# Mutating an antibody Fv against a Lactiplantibacillus cupin protein

The target was a cupin type-2 domain-containing protein from Lactiplantibacillus.

Target sequence: MAVTKIDLKTTMNYQEHAITSKSFARKLGIELPFAMYAMAAGESISAEQSTLTRLFEVVDGTLTVRLATETDQEVHAGEMLVVPAHTVHTLVAEQPCQFIQLETK

Starting Fv, numbered sequentially along each chain: VH: QVQLVQSGAEVKKPGSSVKVSCKASGYTSDIYRMSWVRQAPGQGLEYLGIINSVLDTANYNEKFKGRVTITADKSTSTAYMELSSLRSEDTAVYYCARQPFSRGNGGKNEEVWGQGTMVTVSS VL: DVVMTQSPLSLPVTLGQPASISCRSSQSLYFSKGYNLLYWFQQRPGQSPRRLIYEASNRDSGVPDRFSGSGSGTDFTLKISRVEAEDVGVYYCMQTLKEPYTFGQGTKLEIK

All structures and binding outcomes came from computed models of the complex and their scoring, not from measurement.

## VL K33N/L37D

This candidate came out behind the starting design in the prediction. VL K33, in CDR-L1, had formed a salt bridge with target D72 and a backbone hydrogen bond to target E70, while VL L37 had just grazed target A47. The mutant could not be placed reliably, so its contacts were unknown. Removing a positive charge and adding a negative one may have suited this acidic patch poorly, but the two effects could not be separated.

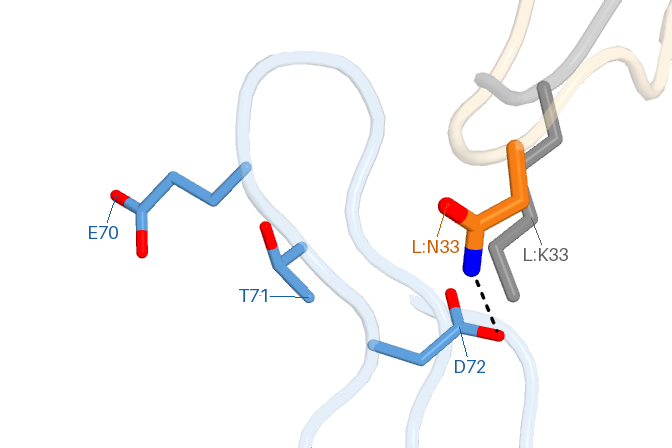
VL K33N near target E70, T71 and D72, with the old side chain in gray, the new one in orange and target residues in blue. The close-ups each come from a single predicted structure, whose polar contacts are dashed; the description keeps to bonds found in a majority of the models.

## VH L55I

The modelled interface was about as good as before, and the starting design remained the baseline. Leucine at this CDR-H2 position had rested against target P33 and Q101. Isoleucine, which branches closer to the backbone, reached only P33. Elsewhere, VH K108 gained a hydrogen bond to the backbone of target E16, with no net benefit.

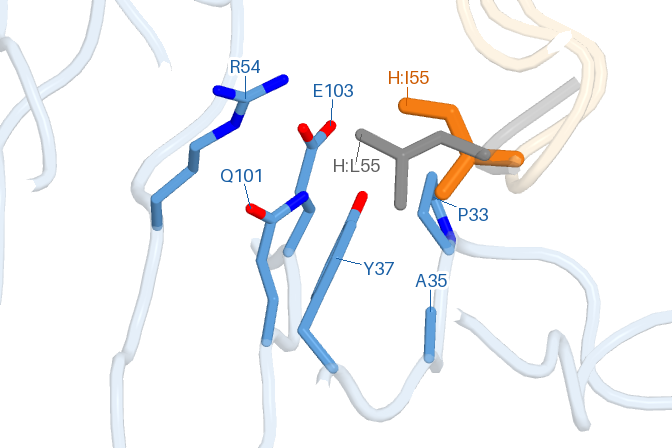
VH L55I among target residues including P33, Y37 and Q101.

## VH L55T

Threonine was superior by the score, and this candidate became the baseline. Like isoleucine, it kept target P33 and gave up Q101, so local contacts did not explain the difference. Farther away, VH I31 gained packing against target T20 and S21, and VH S102 against target I19, while VH N109 lost its hydrogen bond to target E43. The smaller side chain may have let the loops settle differently.

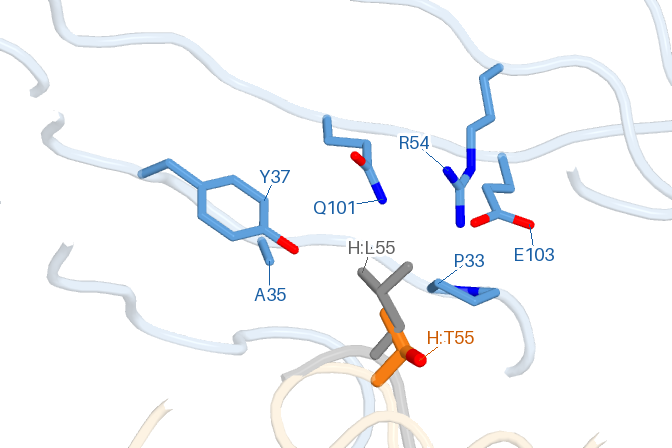
VH L55T with target P33, Q101 and their neighbours.

## VL F31I/S32K

The pair was expected to make a much weaker binder and was dropped. The ring of VL F31 had lain against target R66, L67, A68, V88 and H89, and VL S32 had hydrogen-bonded to the backbone of target L67. The mutant gave no trustworthy binding arrangement. Isoleucine lacks a broad aromatic face and lysine is far longer than serine, so either could have spoiled the fit of CDR-L1.

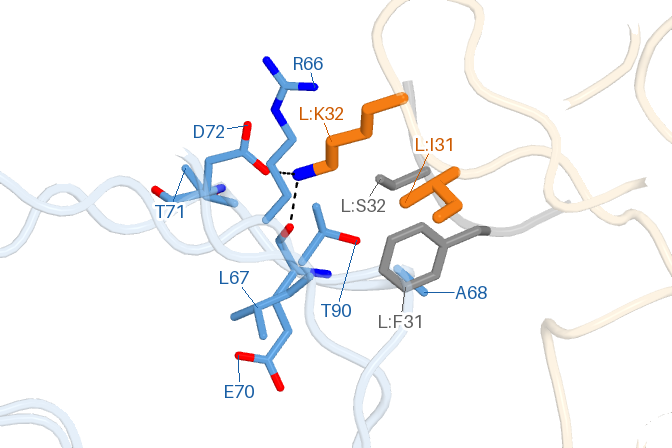
VL F31I/S32K beside target residues including R66, L67 and A68.

## VH R33K

The modelled interface deteriorated, leaving arginine in the baseline. Lysine at this CDR-H1 position preserved the salt bridge and packing with target E48, as well as the hydrogen bond to the backbone of target S46. Only the packing of VH S102 against target I19 disappeared, so the contacts explained little. Arginine's flat guanidinium group may have offered better geometry for the same interactions.

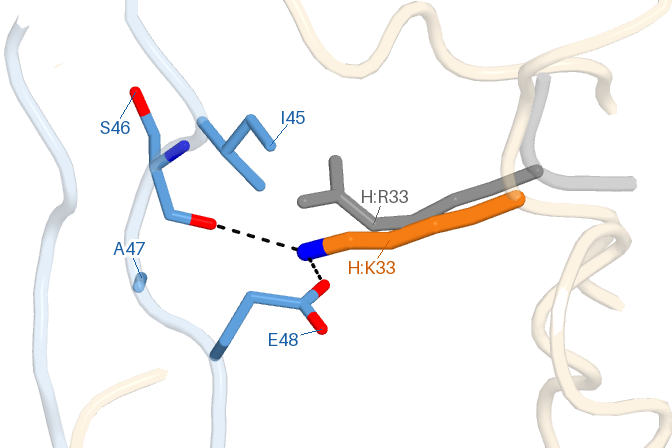
VH R33K alongside target I45, S46, A47 and E48.

## VH I31N

This candidate came out far ahead in the prediction and became the baseline. Isoleucine in CDR-H1 had simply leaned on target I19, T20 and S21. Asparagine instead hydrogen-bonded to the backbone of I19 and to S21. An amide can both donate and accept hydrogen bonds, which probably matched this largely polar stretch of strand better than a hydrocarbon did. VL K33 also shifted its packing from target D72 to R66.

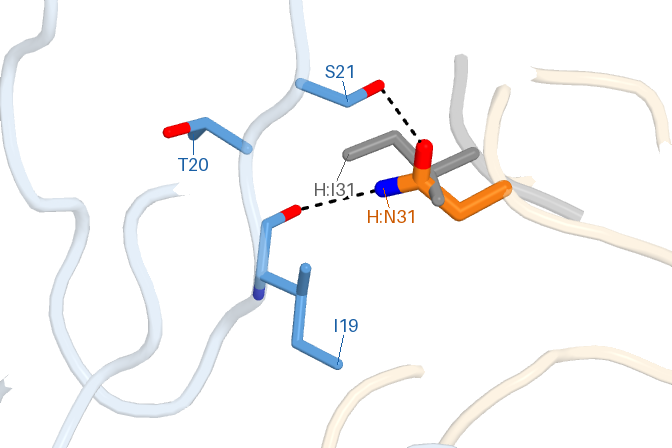
VH I31N facing target I19, T20 and S21.

## VL F31Q/L37F

By the score, this candidate was greatly inferior, and it was set aside. VL Q31 touched target L67 and hydrogen-bonded to target T90, but lost the rest of the ring's broad packing. VL F37 met target A47 just as leucine had. Hydrogen bonds from VH R33 and VH F101 to target S46 also vanished, although VL S32 gained one to target D72. Losing the ring at VL 31 seemed the likelier cause, but that mutation was not tested alone.

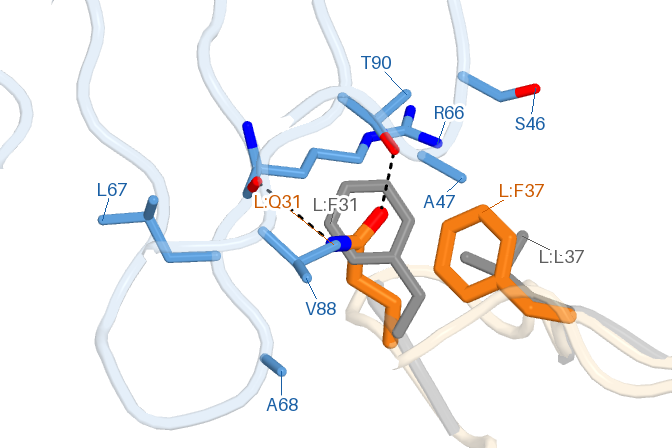
VL F31Q/L37F near target A47, L67 and T90, with the old binder laid onto the new pose.

## VL E99D

The prediction was essentially unchanged, so glutamate stayed. In CDR-L3, VL E99 had packed against target Q49, which the shorter aspartate only brushed. With the charge preserved, loosening this contact appeared to cost little.

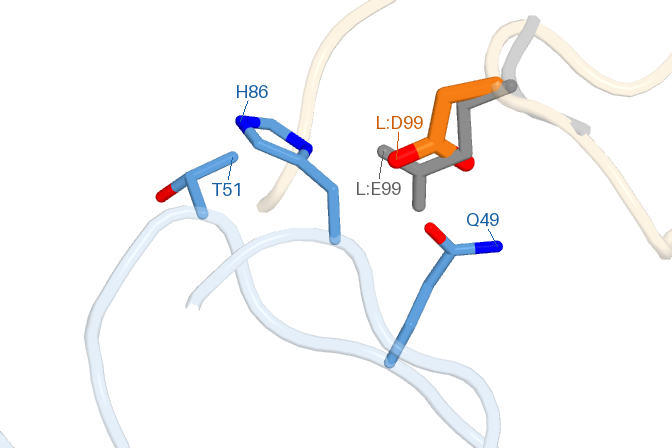
VL E99D near target Q49, T51 and H86.

## VH G104Y

This candidate scored level with the baseline and was not kept. Glycine in CDR-H3 had made only glancing contact with target E43, and tyrosine did little more than skim target G42 and E43. The added ring apparently found no surface to settle against.

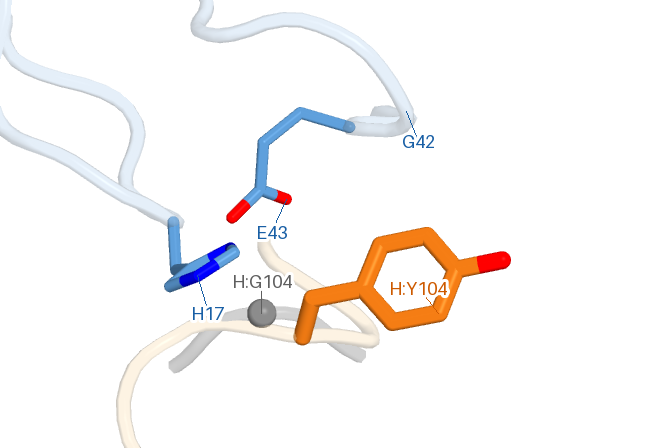
VH G104Y beside target H17, G42 and E43.

## VL L37P

The modelled interface deteriorated sharply, and leucine was retained. It had packed against target A47, whereas proline made no consistent target contact. VL S32 also lost its packing against target R66 and its hydrogen bond to the L67 backbone, and VH F101 lost its backbone pairing with target S46. Proline restricts the main chain and lacks an amide hydrogen, so it may have distorted CDR-L1 and shifted the neighbouring loops.

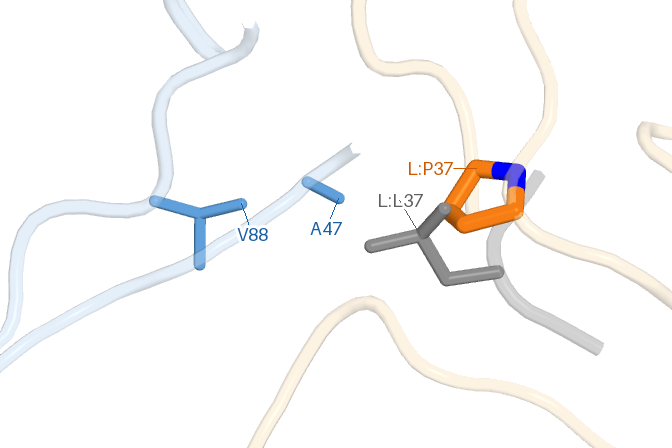
VL L37P with target A47 and V88.

## VL S32E

A weaker binder was expected from this mutation, and the baseline stood. Serine had packed against target R66 and hydrogen-bonded to the backbone of target L67 and T69. Glutamate lost these contacts and placed its negative charge near target D72. The backbone bond between VH F101 and target S46 was lost too. The site seemed to favor a small hydrogen-bond donor over a longer acidic group.

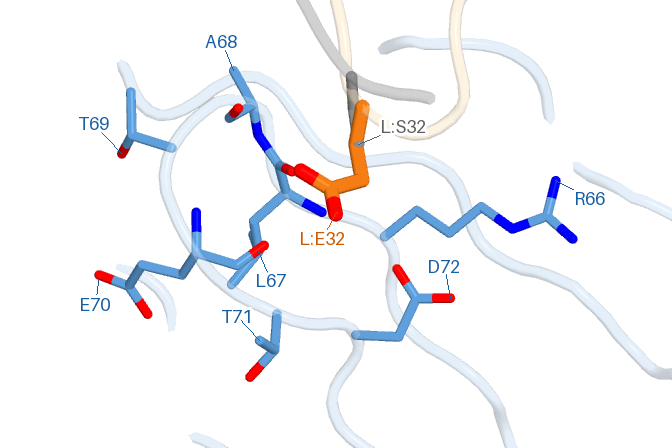
VL S32E against the target segment from R66 to D72.

## VH T55L/N105S

The pair came out even in the prediction and was not adopted. Leucine at VH 55 regained target Q101 alongside P33, while serine at VH 105 gave up a faint contact with target E43. Threonine's earlier advantage was not evident here. It may have depended on the surrounding sequence, or the second mutation may have offset its loss.

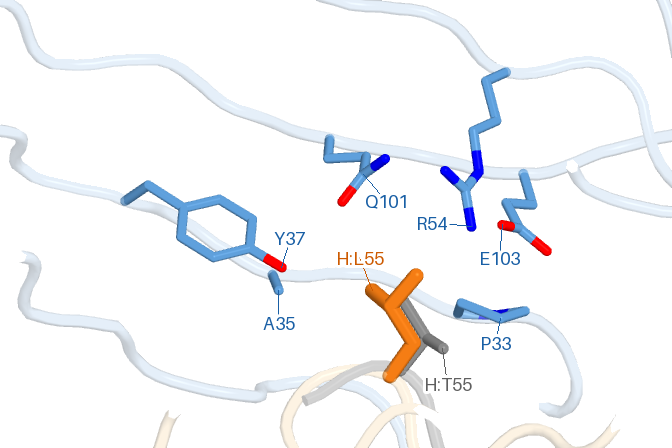
VH T55L among target residues including P33, A35 and Q101.

## VL K98V

Predicted binding stayed about the same, and lysine remained. This CDR-L3 residue had scarcely reached target Q49, and valine made no lasting contact. Neither the length nor the charge of the side chain seemed important here.

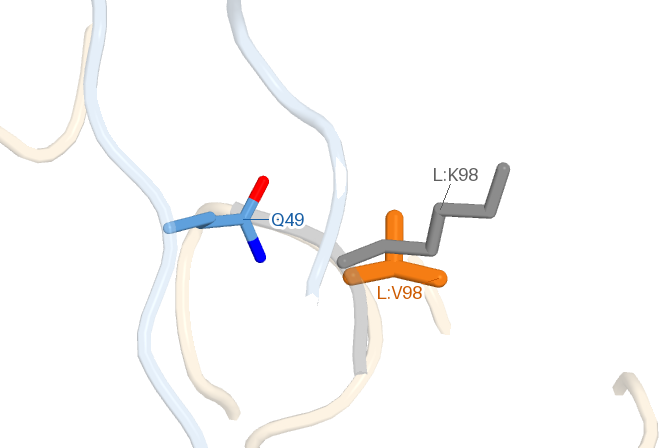
VL K98V near target Q49.

## VH N52F/VL Y35Q

The modelled interface improved, and both mutations entered the baseline. In CDR-H2, VH 52 exchanged a hydrogen bond to target E48 for packing against the same residue, and VH R33 ceased to pack there. VL 35, in CDR-L1, made the opposite exchange, replacing tyrosine's packing against target R66 with a hydrogen bond from glutamine. Long charged side chains offer both a hydrocarbon stem and a polar tip, which may explain why either kind of partner fitted. Neither mutation could be credited alone.

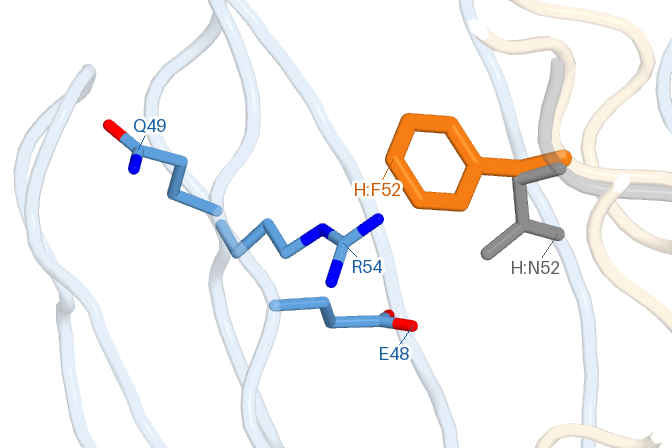
VH N52F with target E48, Q49 and R54.

## VH F101Y/VL Q35I

This candidate was expected to be a stronger binder and became the baseline. VH F101, in CDR-H3, had lain against target Y37 and I45. Tyrosine kept I45, lost Y37 and added a hydrogen bond to target E48. Meanwhile, VL I35 gave up the hydrogen bond to target R66 and barely reached it. The new hydroxyl was a plausible source of the gain, since E48 had lost its polar partner at VH 52, but the pairing left this unproven.

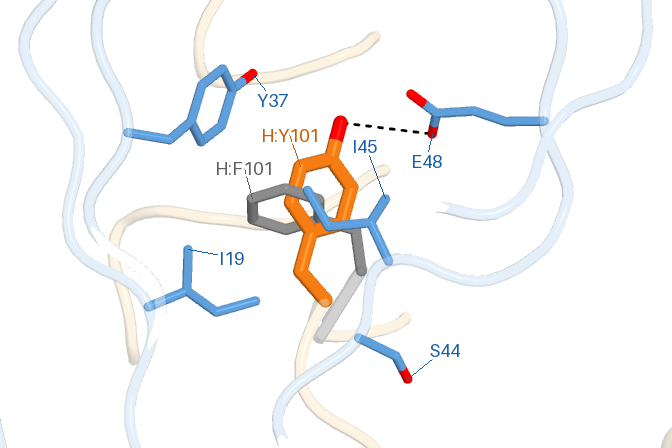
VH F101Y among target residues including Y37, I45 and E48.

## VH Y101P/G106Q

The prediction put this candidate behind, and it was discarded. VH P101 still touched target I45 and hydrogen-bonded through its backbone to target S46, but the bond to target E48 was gone. VH 106 stayed marginal, with glutamine just grazing target H17, and VL K33 lost its backbone hydrogen bond to target E70. Removing tyrosine may have caused the decline, although both mutations could have altered the shape of CDR-H3.

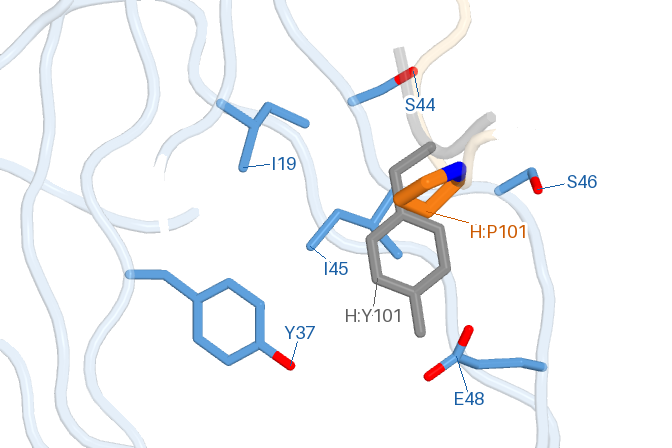
VH Y101P near target residues including I45, S46 and E48.

## VL L97I

The score did not separate this candidate from the baseline, so leucine stayed. Both residues hydrogen-bonded to target Q49 through the CDR-L3 backbone, which probably made the side chain's branching unimportant.

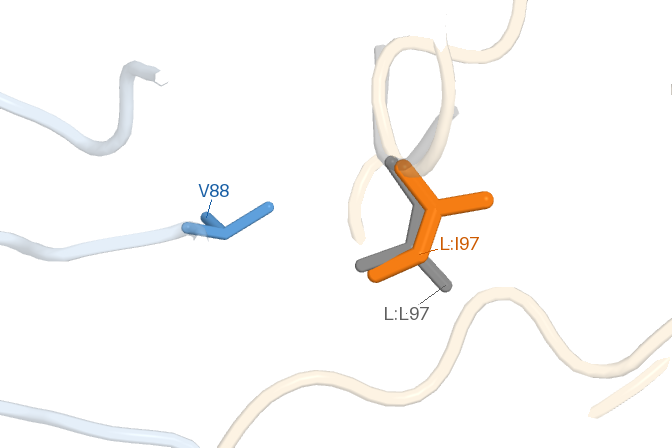
VL L97I beside target V88.

## The resulting design

The best design overall was the VH F101Y/VL Q35I candidate. Relative to the start, it carried VH I31N/N52F/L55T/F101Y and VL Y35I. It came out far ahead of the start in the prediction, with a confidently modelled interface.

Final sequence: VH: QVQLVQSGAEVKKPGSSVKVSCKASGYTSDNYRMSWVRQAPGQGLEYLGIIFSVTDTANYNEKFKGRVTITADKSTSTAYMELSSLRSEDTAVYYCARQPYSRGNGGKNEEVWGQGTMVTVSS VL: DVVMTQSPLSLPVTLGQPASISCRSSQSLYFSKGINLLYWFQQRPGQSPRRLIYEASNRDSGVPDRFSGSGSGTDFTLKISRVEAEDVGVYYCMQTLKEPYTFGQGTKLEIK

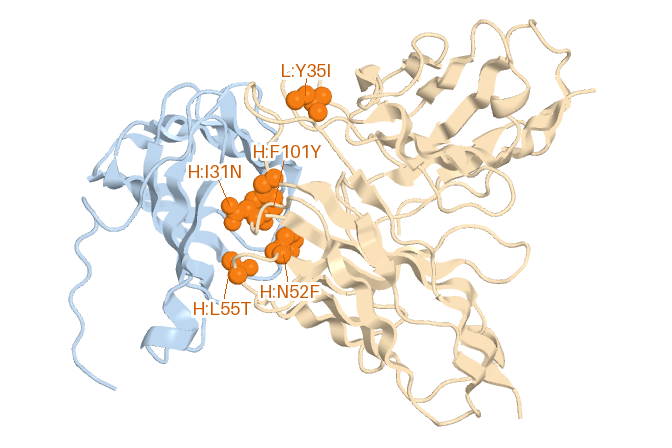
The whole final complex, with the target in pale blue, the binder in pale orange and side chains that differ from the start as orange spheres.

## What this target wants from a binder

On the VH side, the predictions favored hydrogen-bonding partners for the target's strands. The clearest case was asparagine at VH 31, facing target I19 and S21. Around target E48, they favored arginine at VH 33 for the salt bridge, phenylalanine at VH 52 for packing and tyrosine at VH 101 for a hydrogen bond, although both aromatics arrived in paired mutations. A small threonine at VH 55 was enough against target P33.

On the VL side, the models favored keeping CDR-L1 closely fitted to target R66 through E70. That meant an aromatic ring at VL 31, a small hydroxyl at VL 32 and probably lysine at VL 33, with leucine at VL 37 against target A47.

The predictions argued against proline at VL 37, glutamate at VL 32 and even the conservative lysine at VH 33. Candidates that removed the ring at VL 31 or VH 101 also fell behind. The mutations tried at VH 104 and VL 97 to 99, where contacts were light or ran through the backbone, left predicted binding about the same.